# Mutating a nanobody against a cyanobacterial response regulator

The target was a response regulator receiver protein from Cyanophyceae, the cyanobacteria. Its binding site combined a helical surface, bearing hydrophobic and charged side chains, with the adjoining loops.

Target sequence: MSLTLVGTVLIVEDSPSELELMSHYLKESGYNVIKTSGAKEALEQAILQNPDAIVTDVVMPGMSGFELCRSLKKNPATQKLPIVICSSKNLEIDRLWAMKQGADVYITKPYTREQLLRAIKSVVI

Starting nanobody: EVQLVESGGGLVQPGGSLTLSCAASGSSFSAYEFAWYRQAPGKKRELVAGIKSDGDTAYMDSVKGRFTISRDNAKNSVYLQMNSLRAEDTAVYYCAARRFRVSNYYYWGQGTLVTVSS

Folding the sequences together gives this model.
């Protein structure tokens, strides 16, 4: 059975409990959700699944969310993918780094359901 | 942990240039990312520029094209080259350091005063 959904969001979070919370919020609002636990898997899934947006943490084992953003923007297949950063990094310079890497929206942890949904709606057409 | 000492501030005319230095002491200079902030009288402290441990740089729009941040890992120093100075650049300039993956806390220097005035 094929469901009509408002869009597909790829989420990248190495914490299982945070991954499930974000997925829950997005699914409640009608999004299809692709869950990944790290940047390498996220790069592969972004190409394979062609999602409407990506939400990524910054501090993760291996490749950081900033490096993930840079990689997505370098690849013609994913360079137009809207990027939302969701991170415990909450300083002005973290927002500056995110914007330099091509992120479209930056939200800080802890976040509310409303903050997440507002961020996603702002970038999904 | 790291201790930071800024220097190079002074009085300069509009359109002039000045180089600020930030000497870092303590362990692991190469692991830190650095930033310059400034605080004008009666204003909140604001970000100016940042430099990552790998040397990548970023600038606030107000200084882009005029200021250059750099680091010298051999000298444990961070620099801010300020060109085309304007009266609005008058402020106390602070060097700040953070280990990105470890903490959101900055270690701060005491600041160095830059006055841009005719």
């Amino acid at each position: 059975m094929s469901l009509t959904l408002v869009g597909t969001v790829l989420i990248v979070e190495d914490s299982p409990s945070e991954l499930e919370l974000m997925s829950h919020y997005l699914k409640e609002s009608g999004y299809n959700v692709i869950k990944t636990s790290g940047a390498k898997e996220a790069l592969e899934q972004a190409i394979l699944q062609n999602p409407d947006a990506i939400v990524t943490d910054v501090v993760m084992p291996g490749m950081s969310g900033f490096e993930l953003c840079r990689s997505l923007k370098k690849n013609p297949a994913t360079q137009k993918l809207p990027i939302v950063i969701c991170s415990s990094k909450n300083l002005e310079i973290d927002r500056l780094w995110a914007m330099k890497q091509g992120a479209d929206v930056y939200i800080t942890k802890p976040y509310t359901r409303e903050q997440l949904l507002r961020a996603i709606k702002s970038v999904v057409i | 942990e790291v201790q930071l000492v800024e220097s190079g501030g002074g009085l300069v005319q509009p359109g002039g240039s000045l180089t600020l230095s930030c000497a870092a002491s303590g362990s692991s200079f190469s692991a830190y990312e650095f930033a310059w902030y400034r605080q004008a009288p009666g204003k909140k402290r604001e970000l100016v520029a940042g430099i990552k441990s790998d040397g990548d740089t970023a600038y606030m729009d107000s200084v882009k094209g005029r200021f250059t941040i750099s680091r010298d890992n051999a000298k444990n120093s961070v620099y801010l080259q300020m060109n085309s100075l304007r009266a609005e650049d008058t402020a106390v300039y602070y060097c700040a350091a953070r280990r990105f993956r470890v903490s959101n806390y900055y270690y701060w220097g005491q600041g160095t005063l830059v006055t841009v005035s005719s």

Residues are numbered sequentially along each chain, without an antibody numbering scheme. All structures and outcomes here were computed, and binding was never measured. Each mutant was made from the best nanobody so far, called the working design, and compared with it.

1. In p.Glu33Val + p.Phe100Glu, the binder gave up a CDR1 glutamate near target Asp94 and a CDR3 ring lying against target Val58, Val59, Phe66 and Lys89. The pair appeared to impair predicted binding. The nanobody could not be placed reliably, so there were no new contacts to interpret.

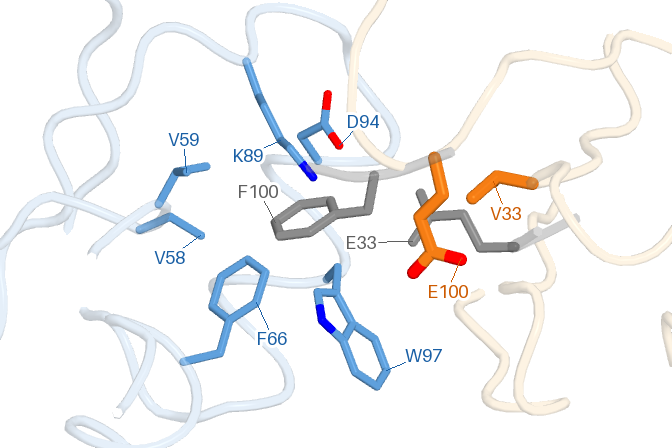
Close-up of p.Glu33Val + p.Phe100Glu near target Phe66, Lys89 and Asp94, with old side chains gray, new ones orange and target residues blue. Only one of the repeated predictions is pictured each time, with dashes for its possible hydrogen bonds; the text counts only contacts that most of the models share.

2. The mutant p.Arg98Thr + p.Asn104Arg changed two CDR3 residues: Arg98 formed a salt bridge with target Asp94, and Asn104 hydrogen-bonded to target Lys89 and the Ser88 backbone. If these mutations were made, binding would be expected to suffer. Thr98 rested on target Leu91, while Arg104 only grazed that loop, probably a poor exchange for the lost polar bonds.

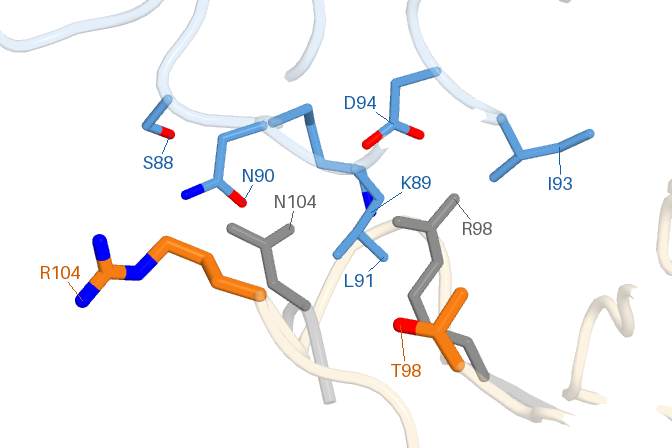
The p.Arg98Thr + p.Asn104Arg pair beside target Ser88, Lys89, Leu91 and Asp94.

3. With p.Lys52Phe + p.Tyr106Leu, the binder lost a CDR2 lysine lying on target Trp97 and a CDR3 tyrosine on target Leu91. Computed affinity was about level with the working design, which was retained. Phe52 reached target Ile93 as well as Trp97, but Leu106 made no lasting contact, so gains and losses may have cancelled.

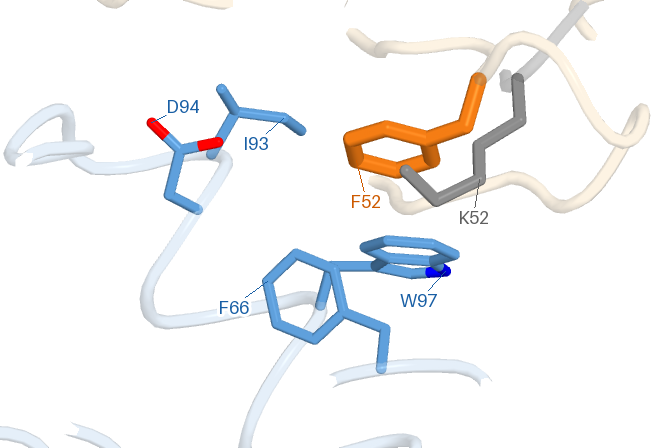
The p.Lys52Phe mutation with target Phe66, Ile93 and Trp97.

4. In p.Lys52Met + p.Arg98Met, methionines replaced the lysine on target Trp97 and the arginine paired with target Asp94. This binder was predicted to bind worse. Met52 touched target Phe66 and Trp97, while Met98 hardly reached the target. Losing the salt bridge, along with binder Phe100's backbone hydrogen bond to target Lys89, may have been the cost.

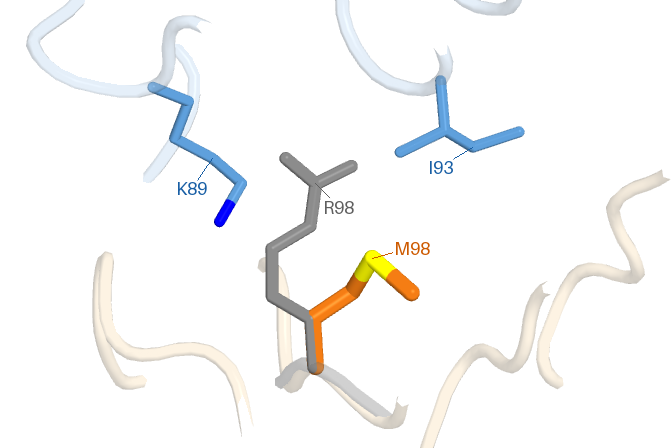
The p.Arg98Met mutation near target Lys89 and Ile93, with the old binder overlaid on the new pose.

5. The pair p.Gly50Ala + p.Ala58Leu enlarged two CDR2 residues: Gly50 skimmed target Ile93 and Trp97, and Ala58 sat on target Leu96 and Trp97. It appeared to improve modelled binding and became the working design. Ala50 now pressed on Trp97, Leu58 kept both partners, and binder Asp54 gained a salt bridge to target Arg70. The added nonpolar bulk plausibly fitted the helix more closely.

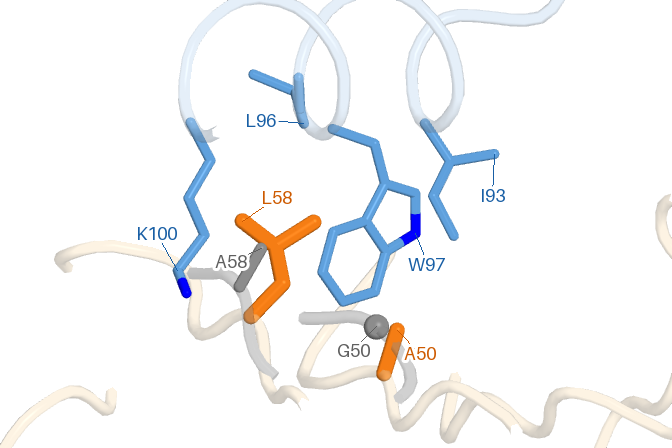
The p.Gly50Ala + p.Ala58Leu pair beside target Ile93, Leu96 and Trp97.

6. In p.Arg99Asn + p.Tyr106Phe, the original arginine had no stable target partner, while the tyrosine lay on target Leu91. Making these mutations would be expected to improve binding, and both were carried forward. Asn99 also lacked a partner, Phe106 touched target Leu91 and Ile93, and binder Leu58 reached target Lys100. A ring without a hydroxyl may suit this aliphatic patch, though neither mutation was tested alone.

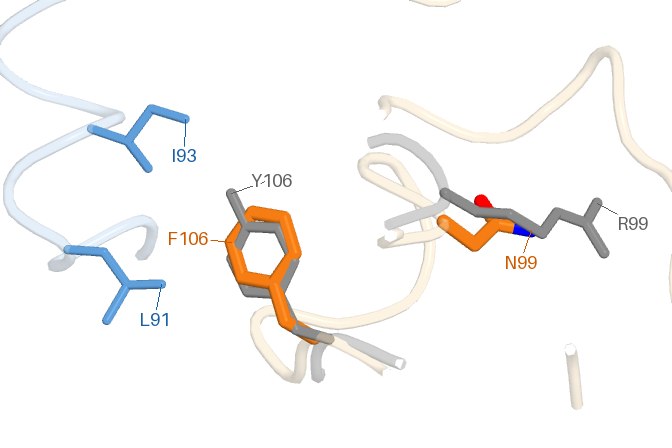
The p.Arg99Asn + p.Tyr106Phe pair with target Leu91 and Ile93.

7. The mutant p.Glu33Leu + p.Asn104Gln altered binder Glu33, by now hydrogen-bonded to target Trp97, and Asn104, bonded to target Ser88, Lys89 and Asn90. Its computed affinity fell far below the working design's. Leu33 still touched Trp97 and Gln104 touched Lys89, but their hydrogen bonds were gone, as was binder Asp54's salt bridge. Contact alone apparently could not replace well-placed polar groups.

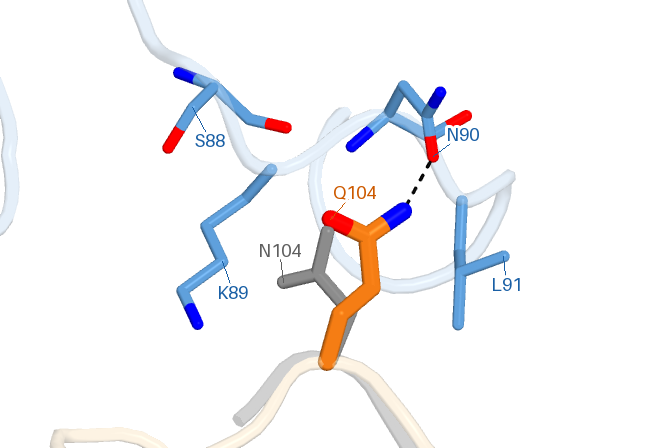
The p.Asn104Gln mutation beside target Ser88, Lys89 and Asn90.

8. The pair p.Ala50Gly + p.Leu58Ala trimmed binder Ala50, on target Trp97, and Leu58, on target Leu96, Trp97 and Lys100. The prediction was a poorer binder. Gly50 only brushed the helix and Ala58 no longer reached Lys100, supporting the idea that the extra bulk in mutant 5 had been useful.

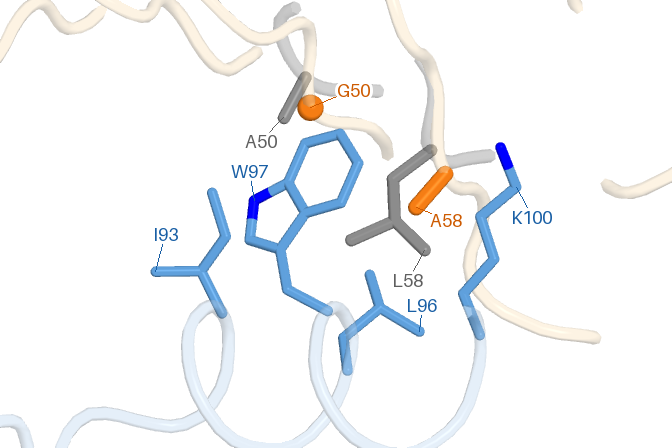
The p.Ala50Gly + p.Leu58Ala pair near target Leu96, Trp97 and Lys100.

9. In p.Glu33Met + p.Arg101Met, the glutamate had bonded to target Trp97, while the CDR3 arginine had touched target Val59 and hydrogen-bonded to the backbone of target Met60 and Gly62. The pair appeared to weaken predicted binding. Met33 made only glancing contact, and Met101 kept just Val59. Methionine's side chain cannot donate hydrogen bonds, which likely mattered at this loop.

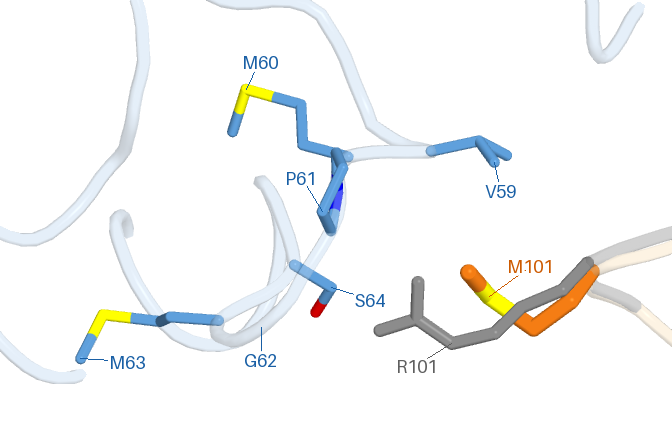
The p.Arg101Met mutation beside target Val59, Met60 and Gly62.

10. The mutant p.Asn104Arg + p.Phe106Val replaced the asparagine bonded to target Ser88, Lys89 and Asn90, and the ring on target Leu91 and Ile93. Binding would be expected to weaken if it were made. Arg104 merely skimmed Leu91, and Val106 held no contact. New backbone hydrogen bonds involving binder Val102 and Ser103 apparently did not compensate.

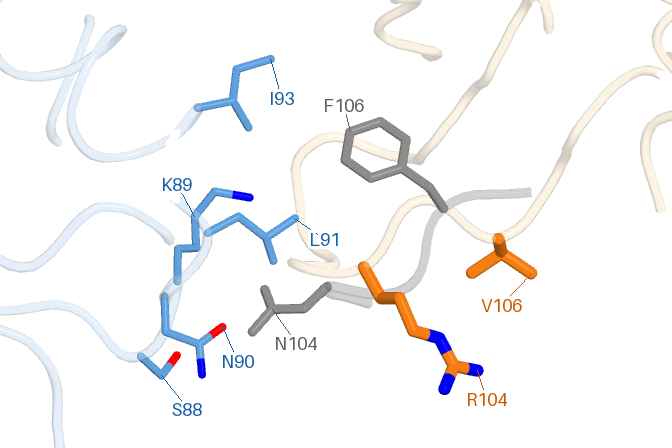
The p.Asn104Arg + p.Phe106Val pair with target Ser88, Lys89, Asn90, Leu91 and Ile93.

11. On its own, p.Leu58Ala shortened the side chain spanning target Leu96, Trp97 and Lys100. In silico, affinity declined relative to the working design. Ala58 kept Leu96 and Trp97 but lost Lys100, and binder Asn104 lost its bond to target Asn90. This isolated a contribution from the leucine, probably through its longer reach along the helix.

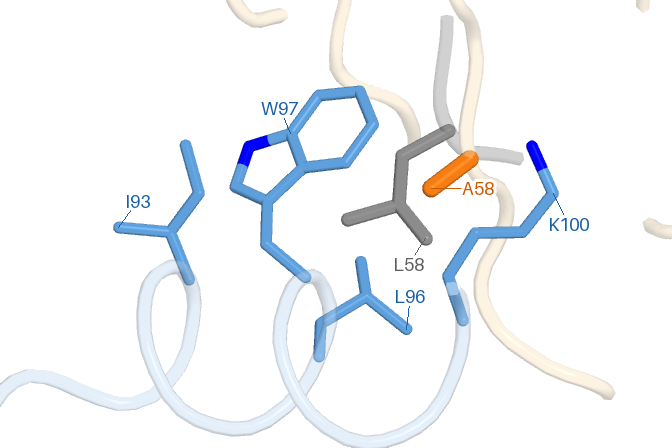
The p.Leu58Ala mutation near target Leu96, Trp97 and Lys100.

12. The mutation p.Asp56Asn neutralized a CDR2 aspartate that formed salt bridges with target Arg70 and Lys100, touched Trp97 and hydrogen-bonded to Gln101. The mutant was predicted to bind much as before and was not adopted. Asn56 stayed on Trp97 and hydrogen-bonded to Lys100. The salt bridges may have offered little net gain, as often happens near water.

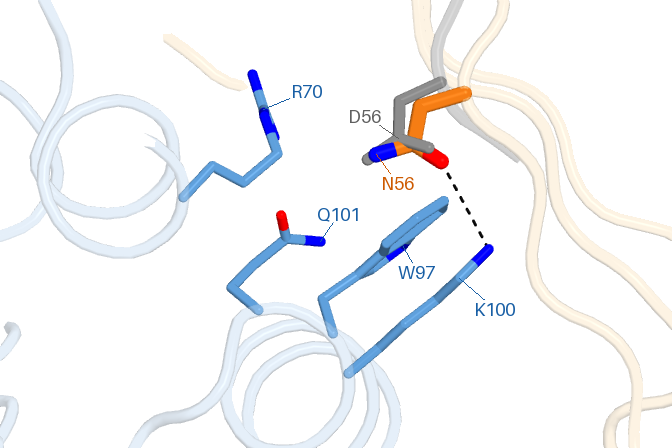
The p.Asp56Asn mutation among target Arg70, Trp97, Lys100 and Gln101.

13. Alone, p.Lys52Met replaced the lysine lying against target Phe66 and Trp97. It appeared to improve predicted binding and joined the working design. Met52 had the same partners, so contacts alone did not explain the gain. Methionine may cover these rings without the cost of stripping water from a charge. The result also pointed to p.Arg98Met as the likely liability in mutant 4.

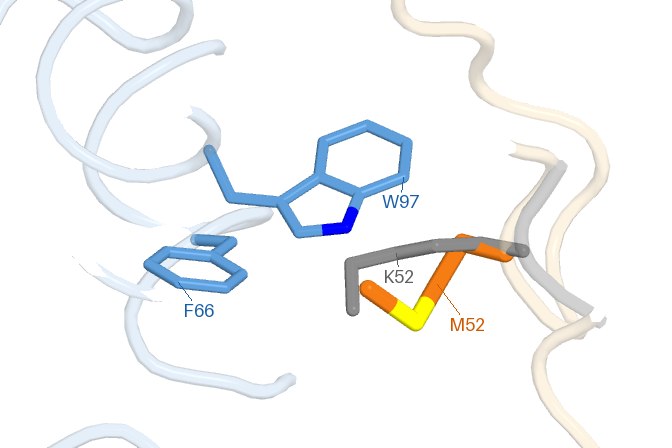
The p.Lys52Met mutation beside target Phe66 and Trp97.

14. In p.Phe100Glu + p.Phe106Ile, the binder lost the ring on target Val58, Phe66 and Lys89 and the ring on target Leu91 and Ile93. If both mutations were made, predicted binding would be severely compromised. Glu100 scarcely met Lys89, Ile106 kept only Leu91, and binder Ser103 and Asn104 lost their bonds to Lys89. A charge in a largely hydrophobic spot may have unsettled CDR3.

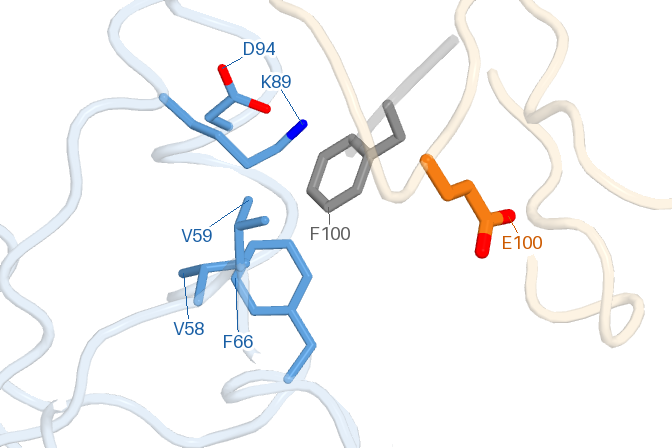
The p.Phe100Glu mutation with target Val58, Phe66 and Lys89.

15. The pair p.Glu33Gly + p.Phe106Leu changed the glutamate bonded to target Trp97 and the ring on target Leu91 and Ile93. Computed affinity dropped sharply relative to the working design. Gly33 had no persistent contact, and Leu106 lost Ile93. Leucine at 106 had been tolerated in mutant 3, hinting at a role for the glutamate, although the backgrounds differed.

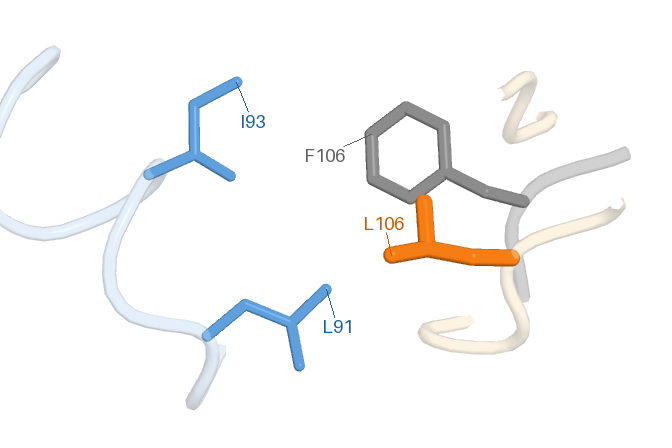
The p.Phe106Leu mutation beside target Leu91 and Ile93.

16. The mutation p.Ala50Met lengthened the small side chain resting on target Trp97. It was predicted to make the nanobody bind far worse. Met50 added contact with target Ile93, but binder Glu33 lost its bond to Trp97, Met52 left target Phe66, and Asp56 lost its salt bridge to target Arg70. The methionine probably crowded its neighbors.

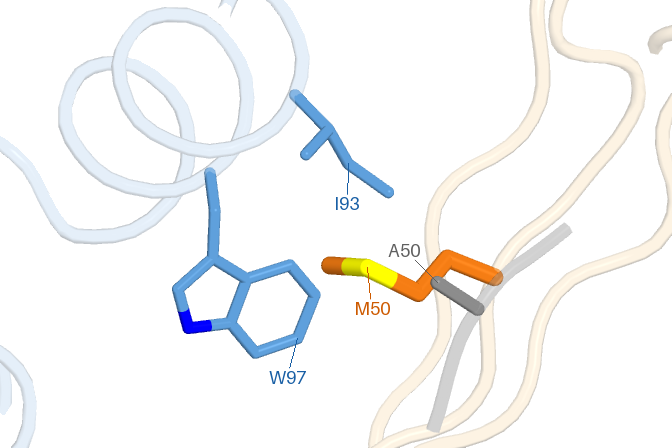
The p.Ala50Met mutation near target Ile93 and Trp97.

The best design overall was mutant 13, carrying p.Gly50Ala + p.Lys52Met + p.Ala58Leu + p.Arg99Asn + p.Tyr106Phe. It was predicted to bind far better than the starting nanobody, with a confidently modelled interface.

Final sequence: EVQLVESGGGLVQPGGSLTLSCAASGSSFSAYEFAWYRQAPGKKRELVAAIMSDGDTLYMDSVKGRFTISRDNAKNSVYLQMNSLRAEDTAVYYCAARNFRVSNYFYWGQGTLVTVSS

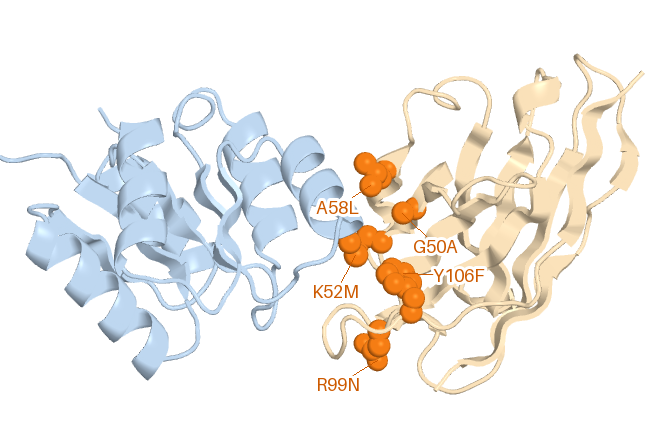
The final complex, with the target pale blue, the binder pale orange and side chains that differ from the start as orange spheres.

The predictions favored a binder that surrounds target Trp97 with carefully sized nonpolar CDR2 side chains: a small alanine at 50, methionine at 52 and leucine at 58. Binder position 56 accepted either aspartate or asparagine.

Evidence elsewhere came from paired mutations and was less certain. It favored binder phenylalanines at 100, against target Val58 and Phe66, and at 106, against target Leu91 and Ile93. It also favored keeping the binder's polar links to the target: Glu33 to Trp97, Arg98 to Asp94, Arg101 to the backbone of Met60 and Gly62, and Asn104 to the loop around Lys89. The changes to avoid were a long side chain at 50, a short one at 58, a negative charge at 100, an aliphatic replacement for Phe106, and any swap that gives up those polar links.